The surface that this nanobody covers on the ribonuclease VapC, from Gammaproteobacteria, is mostly helical, with hydrophobic side chains lying among acidic, basic and polar ones.

The target sequence: MGYVKVTARVLFDTCVWIDFLRFPDGRAGDLLAEALEDDTALLCGAITTELLQGAKSSKENKQLDLIFSSIESLPCDESLWHEAGLVLQKLRQQGITVPLTDALIAVIAKKHHVDVVTLDKHFKYLPVKGWRNK

The starting nanobody: DVQLQESGGGLVQAGGSLRLSCAASGSILSFLIVGWWRQAPGKEREFVARIIGPYIKTLADSVKGRFTISIDSAENTLALQMNRLKPEDTAVYYCFARGRGSYWGQGTQVTVSS

Numbering runs sequentially along each chain, without an antibody scheme. All structures and binding effects here are model predictions, not experimental findings. Each mutant is made from, and compared with, the best design so far, which we call the working design.

## Positions 32 and 96

Binder Leu32, in CDR1, rests against target Leu66, Ile67, Ser70 and Ile71, while Phe96, in CDR3, grazes target Glu37. Can a mutant changing Leu32 to Arg and Phe96 to Asn out-bind the starting design?

No, it is predicted to fall far short. No reliable bound structure emerges. A charge probably suits that hydrophobic patch poorly, though either change could be responsible.

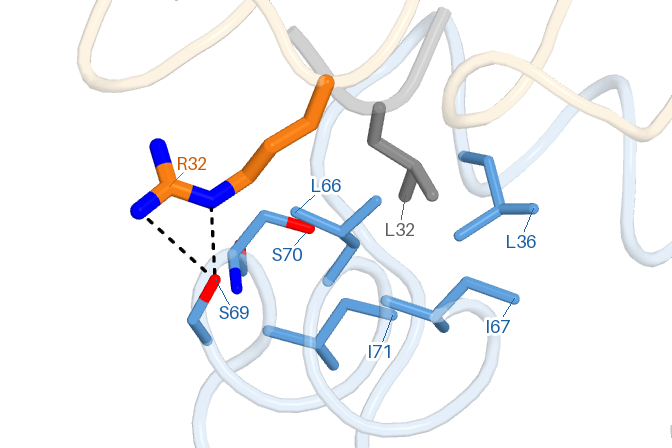
Leu32 to Arg beside target Leu66, Ile67 and Ile71, with the old side chain gray, the new orange and target residues blue. Dashes in these pictures mark polar contacts in a single prediction; only those that persist from model to model count as bonds in the text.

## Positions 55 and 96

Binder Tyr55, in CDR2, lies against target Lys59 and Gln63, and Phe96 skims target Glu37. Is binding preserved, improved or reduced after changing Tyr55 to Asp and Phe96 to Tyr?

Improved, in the prediction, and both changes enter the working design. Asp55 forms a salt bridge with Lys59, and Tyr96 leans on Glu37 and hydrogen-bonds to it. Each plausibly gives a charged target residue a suitable partner.

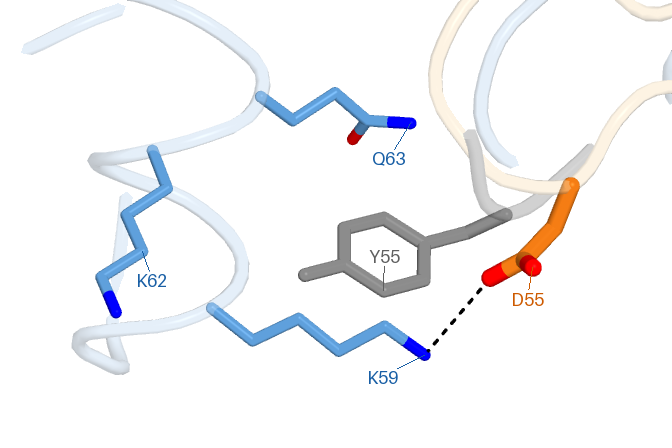
Tyr55 to Asp, with target Lys59, Lys62 and Gln63.

## Positions 50 and 99

Binder Arg50 forms a salt bridge with target Glu37, and Gly99 brushes target Ser70. Could you tell me whether changing Arg50 to Lys and Gly99 to Leu improves affinity?

No, predicted affinity drops sharply. The binder cannot be placed with confidence, so no contacts explain the loss.

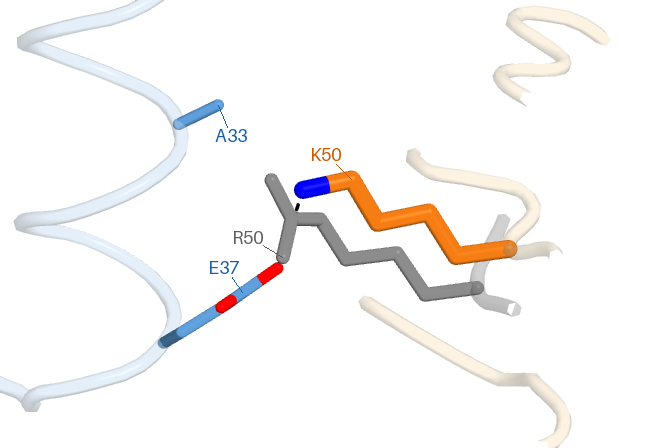
Arg50 to Lys, with target Ala33 and Glu37.

## Positions 50 and 56

Binder Arg50 pairs with target Glu37, while Ile56 sits against target Phe20, Leu21 and Pro24. Does changing Arg50 to Lys and Ile56 to Met improve recognition?

No, modelled recognition worsens greatly. Lys50 keeps the salt bridge, but Met56 retains only Phe20. Binder Ile52 also loses target Ala33, and Tyr96 loses Glu37. Conserving charge and hydrophobicity is apparently not enough when shapes differ.

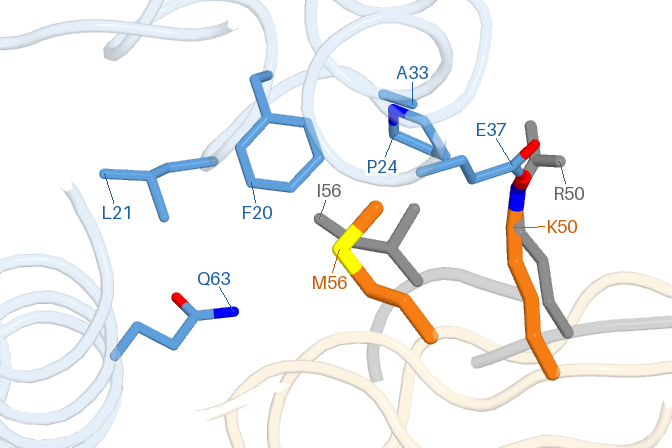
Ile56 to Met and Arg50 to Lys, with target Phe20, Leu21, Pro24 and Glu37.

## Positions 54 and 100

Binder Pro54 just reaches target Gln63, and Arg100 hydrogen-bonds to the backbone of target Ser69. If Pro54 to Val and Arg100 to Lys were the only differences, would binding remain the same?

Yes, predicted binding stays about the same, and neither change is kept. Val54 grazes target Leu66 and Lys100 loses the hydrogen bond, while binder Gly53 and Asp55 gain bonds to Gln63. Gains and losses may cancel.

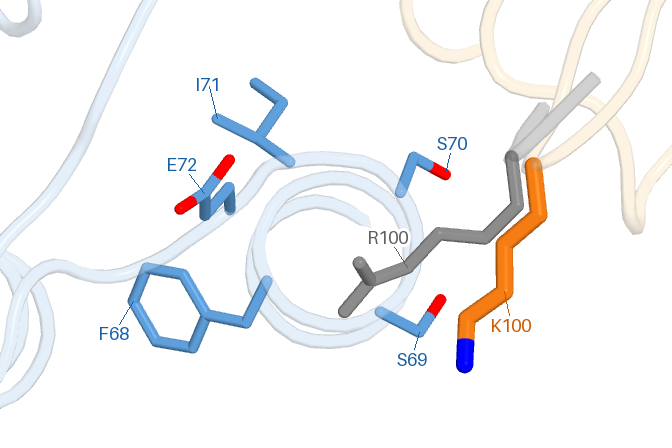
Arg100 to Lys, with target Ser69, Ser70 and Glu72.

## Position 32

Binder Leu32 now nestles against target Ile67, Ser70 and Ile71. Can the Leu32 to Gln mutant out-bind the working design?

No, it falls far short in the prediction, with no dependable placement on the target. Glutamine is similar in size but polar, which suggests that this site needs a hydrophobic side chain.

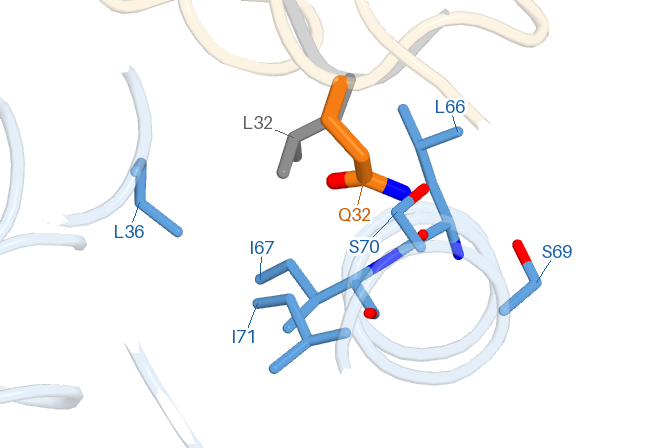
Leu32 to Gln laid onto the earlier design's pose, with target Ile67, Ser70 and Ile71.

## Positions 50 and 98

Two binder arginines hold target Glu37: Arg50 pairs with its charge, and Arg98 lies against it and hydrogen-bonds to its backbone. Is binding preserved, improved or reduced following Arg50 to Lys and Arg98 to Leu?

Greatly reduced, the model predicts, and the complex is uncertain. Leucine's side chain cannot hydrogen-bond, but Lys50 features in two earlier losses, so the blame cannot be assigned.

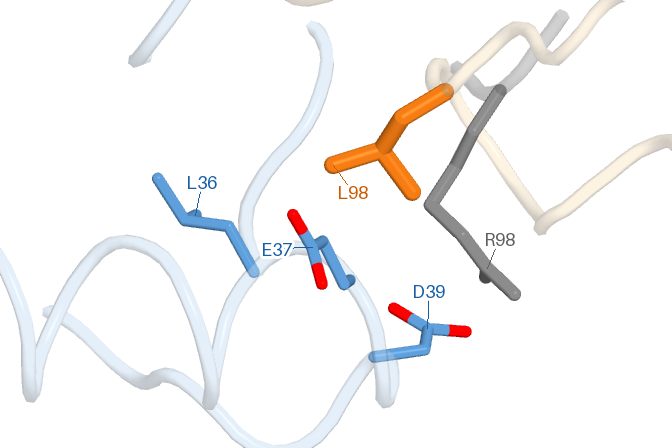
Arg98 to Leu, with target Leu36, Glu37 and Asp39.

## Positions 30 and 100

Binder Ser30 lightly touches target Leu66, and Arg100 bonds to the target backbone at Ser69. Would you say that changing Ser30 to Tyr and Arg100 to Ser improves affinity?

No, computed affinity drops steeply. Tyr30 adds no firm contact, the Ser69 bond disappears, and binder Tyr96 loses its bond to target Glu37. Serine may be too short to stand in for arginine.

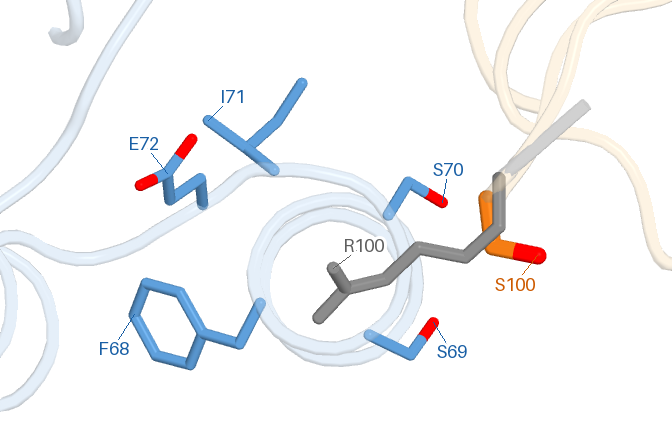
Arg100 to Ser, with target Ser69 and Ser70.

## Positions 56 and 96

Binder Ile56 covers target Phe20, Leu21 and Pro24, and Tyr96 hydrogen-bonds to target Glu37. Do Ile56 to Leu and Tyr96 to Asp confer better recognition?

No, predicted recognition is far worse. Leu56 only skims target Phe20 and Ala33, and Asp96 makes no lasting contact. Leucine's different branching may fit poorly, and Glu37 may repel the aspartate.

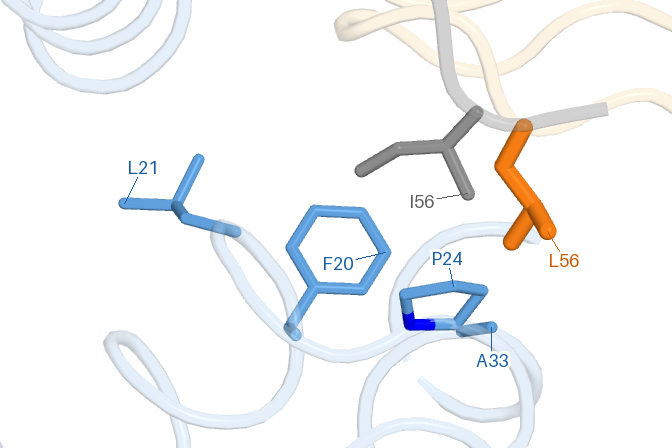
Ile56 to Leu, with target Phe20, Leu21, Pro24 and Ala33.

## Positions 32 and 53

Binder Leu32 contacts target Ile67, Ser70 and Ile71, while Gly53 hardly meets target Leu66. With Leu32 to Val and Gly53 to Arg, would binding stay the same?

No, it is expected to decrease greatly, and no convincing complex emerges. Valine may lack reach, or arginine may bring charge too near the hydrophobic patch.

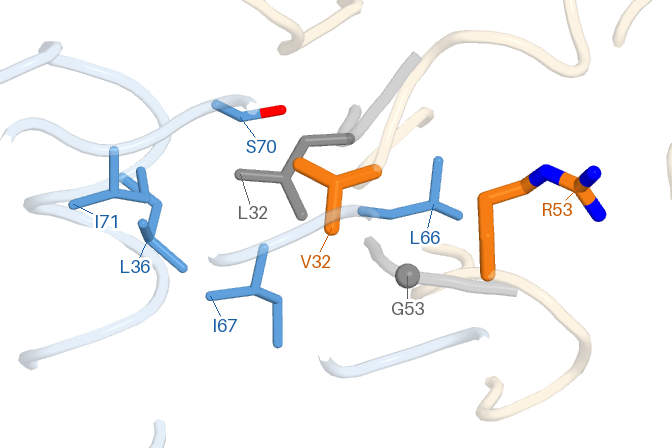
Leu32 to Val and Gly53 to Arg, with target Leu66, Ile67 and Ile71.

## Position 100

Binder Arg100 donates a hydrogen bond to the backbone of target Ser69. Can the Arg100 to Glu mutant out-bind the working design?

No, its predicted binding falls far short. Glu100 merely brushes Ser69, and binder Tyr96 and Arg98 lose their bonds to target Glu37. Glutamate cannot donate that hydrogen bond, and the disturbance seems to spread along CDR3.

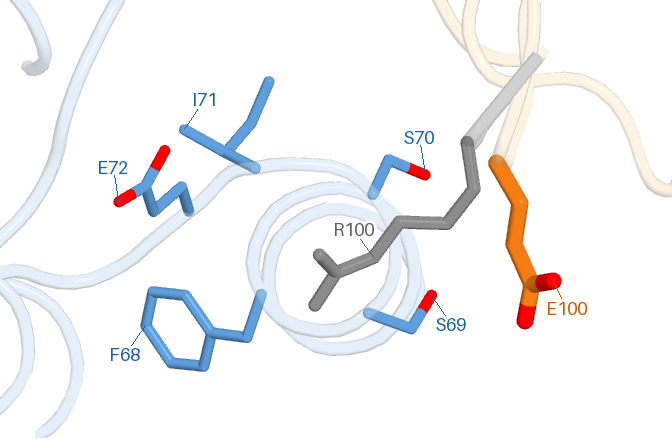
Arg100 to Glu, with target Ser69, Ser70 and Glu72.

## Position 96

Binder Tyr96 both rests on and hydrogen-bonds to target Glu37. Is binding preserved, improved or reduced on returning Tyr96 to Phe?

Reduced, by the model's estimate. Phe96 holds no stable contact, and binder Arg98 trades its Glu37 backbone bond for contact with target Asp39. Only a hydroxyl is removed, so that group appears useful in this design.

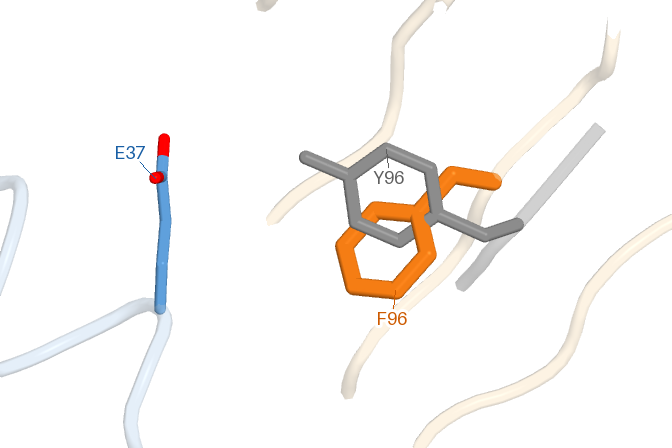
Tyr96 to Phe, with target Glu37.

## Position 54

Binder Pro54 makes only glancing contact with target Gln63. Can anyone tell me whether Pro54 to Leu improves affinity?

Yes, predicted affinity improves, and Leu54 joins the working design. It settles on target Leu66, the backbone of binder Gly53 bonds to Gln63, and Asp55 presses against target Lys59. The earlier valine mutant also has that backbone bond, so leucine's longer hydrophobic reach may be what counts, although that mutant also carries Lys100.

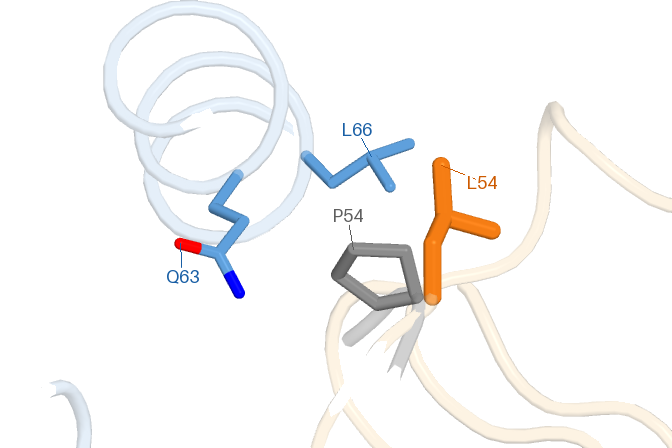
Pro54 to Leu, with target Gln63 and Leu66.

## Positions 53 and 99

Binder Gly53 now bonds through its backbone to target Gln63, and Gly99 grazes target Ser70. Do Gly53 to Leu and Gly99 to Asp improve recognition?

Yes, modelled recognition improves, and both are kept. Leu53 retains the bond and fits against target Phe20, Gln63, Leu66 and Ile67, while binder Leu32 gives up target Leu66, Ile67 and Ile71 for Leu36. Asp99 still only grazes Ser70. Added hydrophobic packing is a likely reason, though neither change is tested alone.

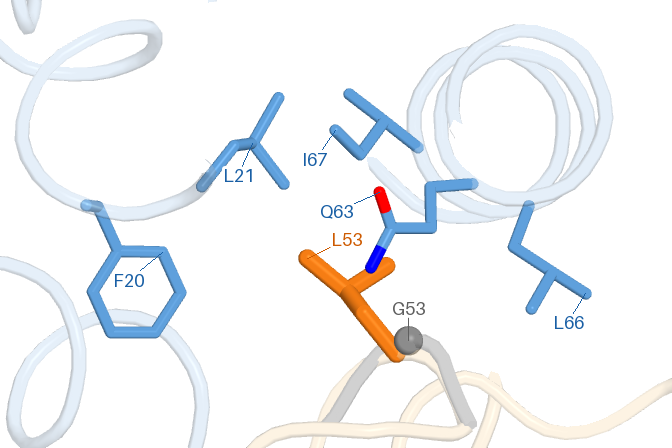
Gly53 to Leu, with target Phe20, Gln63, Leu66 and Ile67.

## Positions 98 and 101

Binder Arg98 bonds to the backbone of target Glu37, and Gly101 has no persistent target contact. If Arg98 to Lys and Gly101 to Arg were the only differences, would binding remain the same?

Yes, computed binding is about level, and the working design stands. Lys98 forms a salt bridge with target Asp39, Arg101 finds no partner, and binder Leu32 loses target Leu36. One polar link may simply replace another.

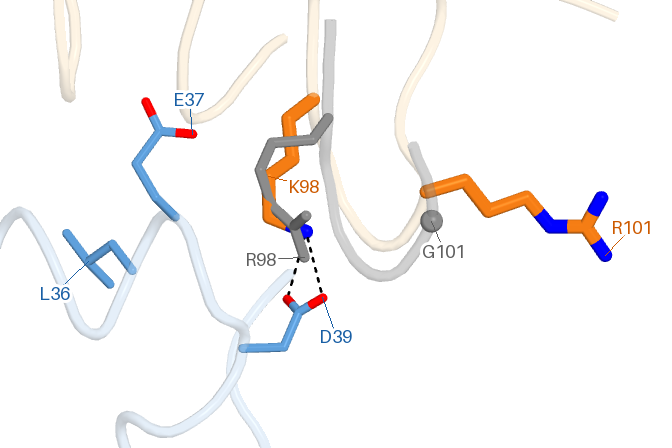
Arg98 to Lys and Gly101 to Arg, with target Leu36, Glu37 and Asp39.

## Positions 58 and 98

Binder Thr58 has no regular contact with the target, and Arg98 still holds the backbone of target Glu37. Can a mutant with Thr58 to Lys and Arg98 to Lys out-bind the working design?

Yes, it is predicted to, and both changes stay. Lys98 lies against target Asp39 and forms a salt bridge with it, while Lys58 finds no steady partner. Binder Ile56 gains contact with target Pro24, and Tyr96 loses its Glu37 bond. The previous mutant has the same salt bridge and only ties, so contacts do not fully explain this gain.

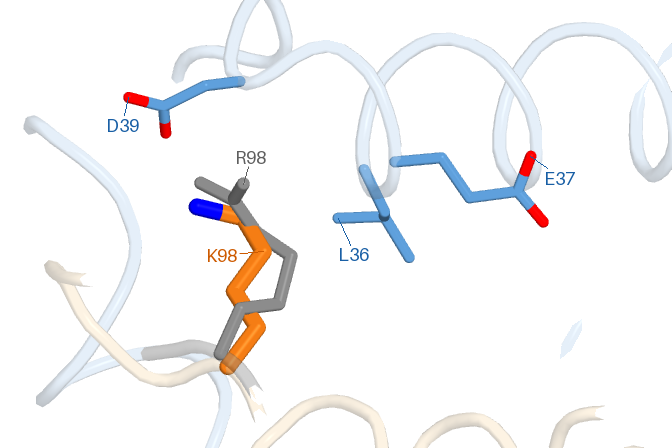
Arg98 to Lys, with target Leu36, Glu37 and Asp39.

## What this target wants

That last mutant is the best overall, predicted to bind far better than the start. It carries Leu53, Leu54, Asp55, Lys58, Tyr96, Lys98 and Asp99.

Its sequence: DVQLQESGGGLVQAGGSLRLSCAASGSILSFLIVGWWRQAPGKEREFVARIILLDIKKLADSVKGRFTISIDSAENTLALQMNRLKPEDTAVYYCYAKDRGSYWGQGTQVTVSS

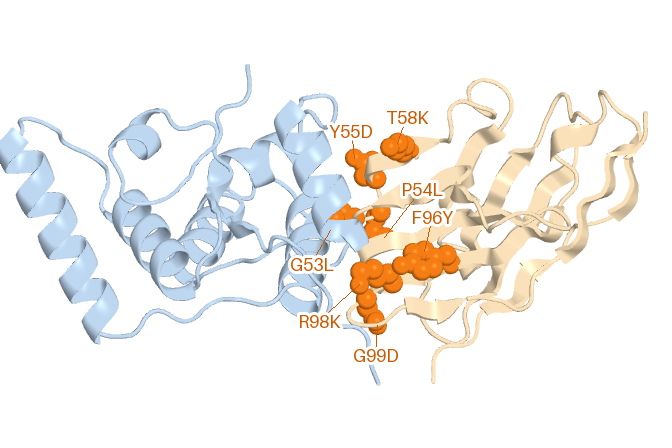
The final complex, with the target pale blue, the binder pale orange and side chains that differ from the start as orange spheres.

The predictions favor a hydrophobic CDR2, with Ile52, Leu53, Leu54 and Ile56 covering target Phe20, Pro24, Ala33, Leu66 and Ile67. In CDR1 they favor keeping Leu32, which ends up against target Ser70, while Ile33 rests on target Leu36 and Glu37.

Around this core they favor complementary charges: binder Arg50 with target Glu37, Asp55 with target Lys59, and Lys98 with target Asp39. Binder position 100 does best with a long, basic side chain. Tyrosine beats phenylalanine at 96 where tested, although its hydrogen bond is absent from the final complex.

The clearest things to avoid, on these predictions, are a polar side chain at 32 and an acidic one at 100. Replacing Arg50 or Ile56, even with a close relative, also looks risky, though that evidence comes only from paired changes.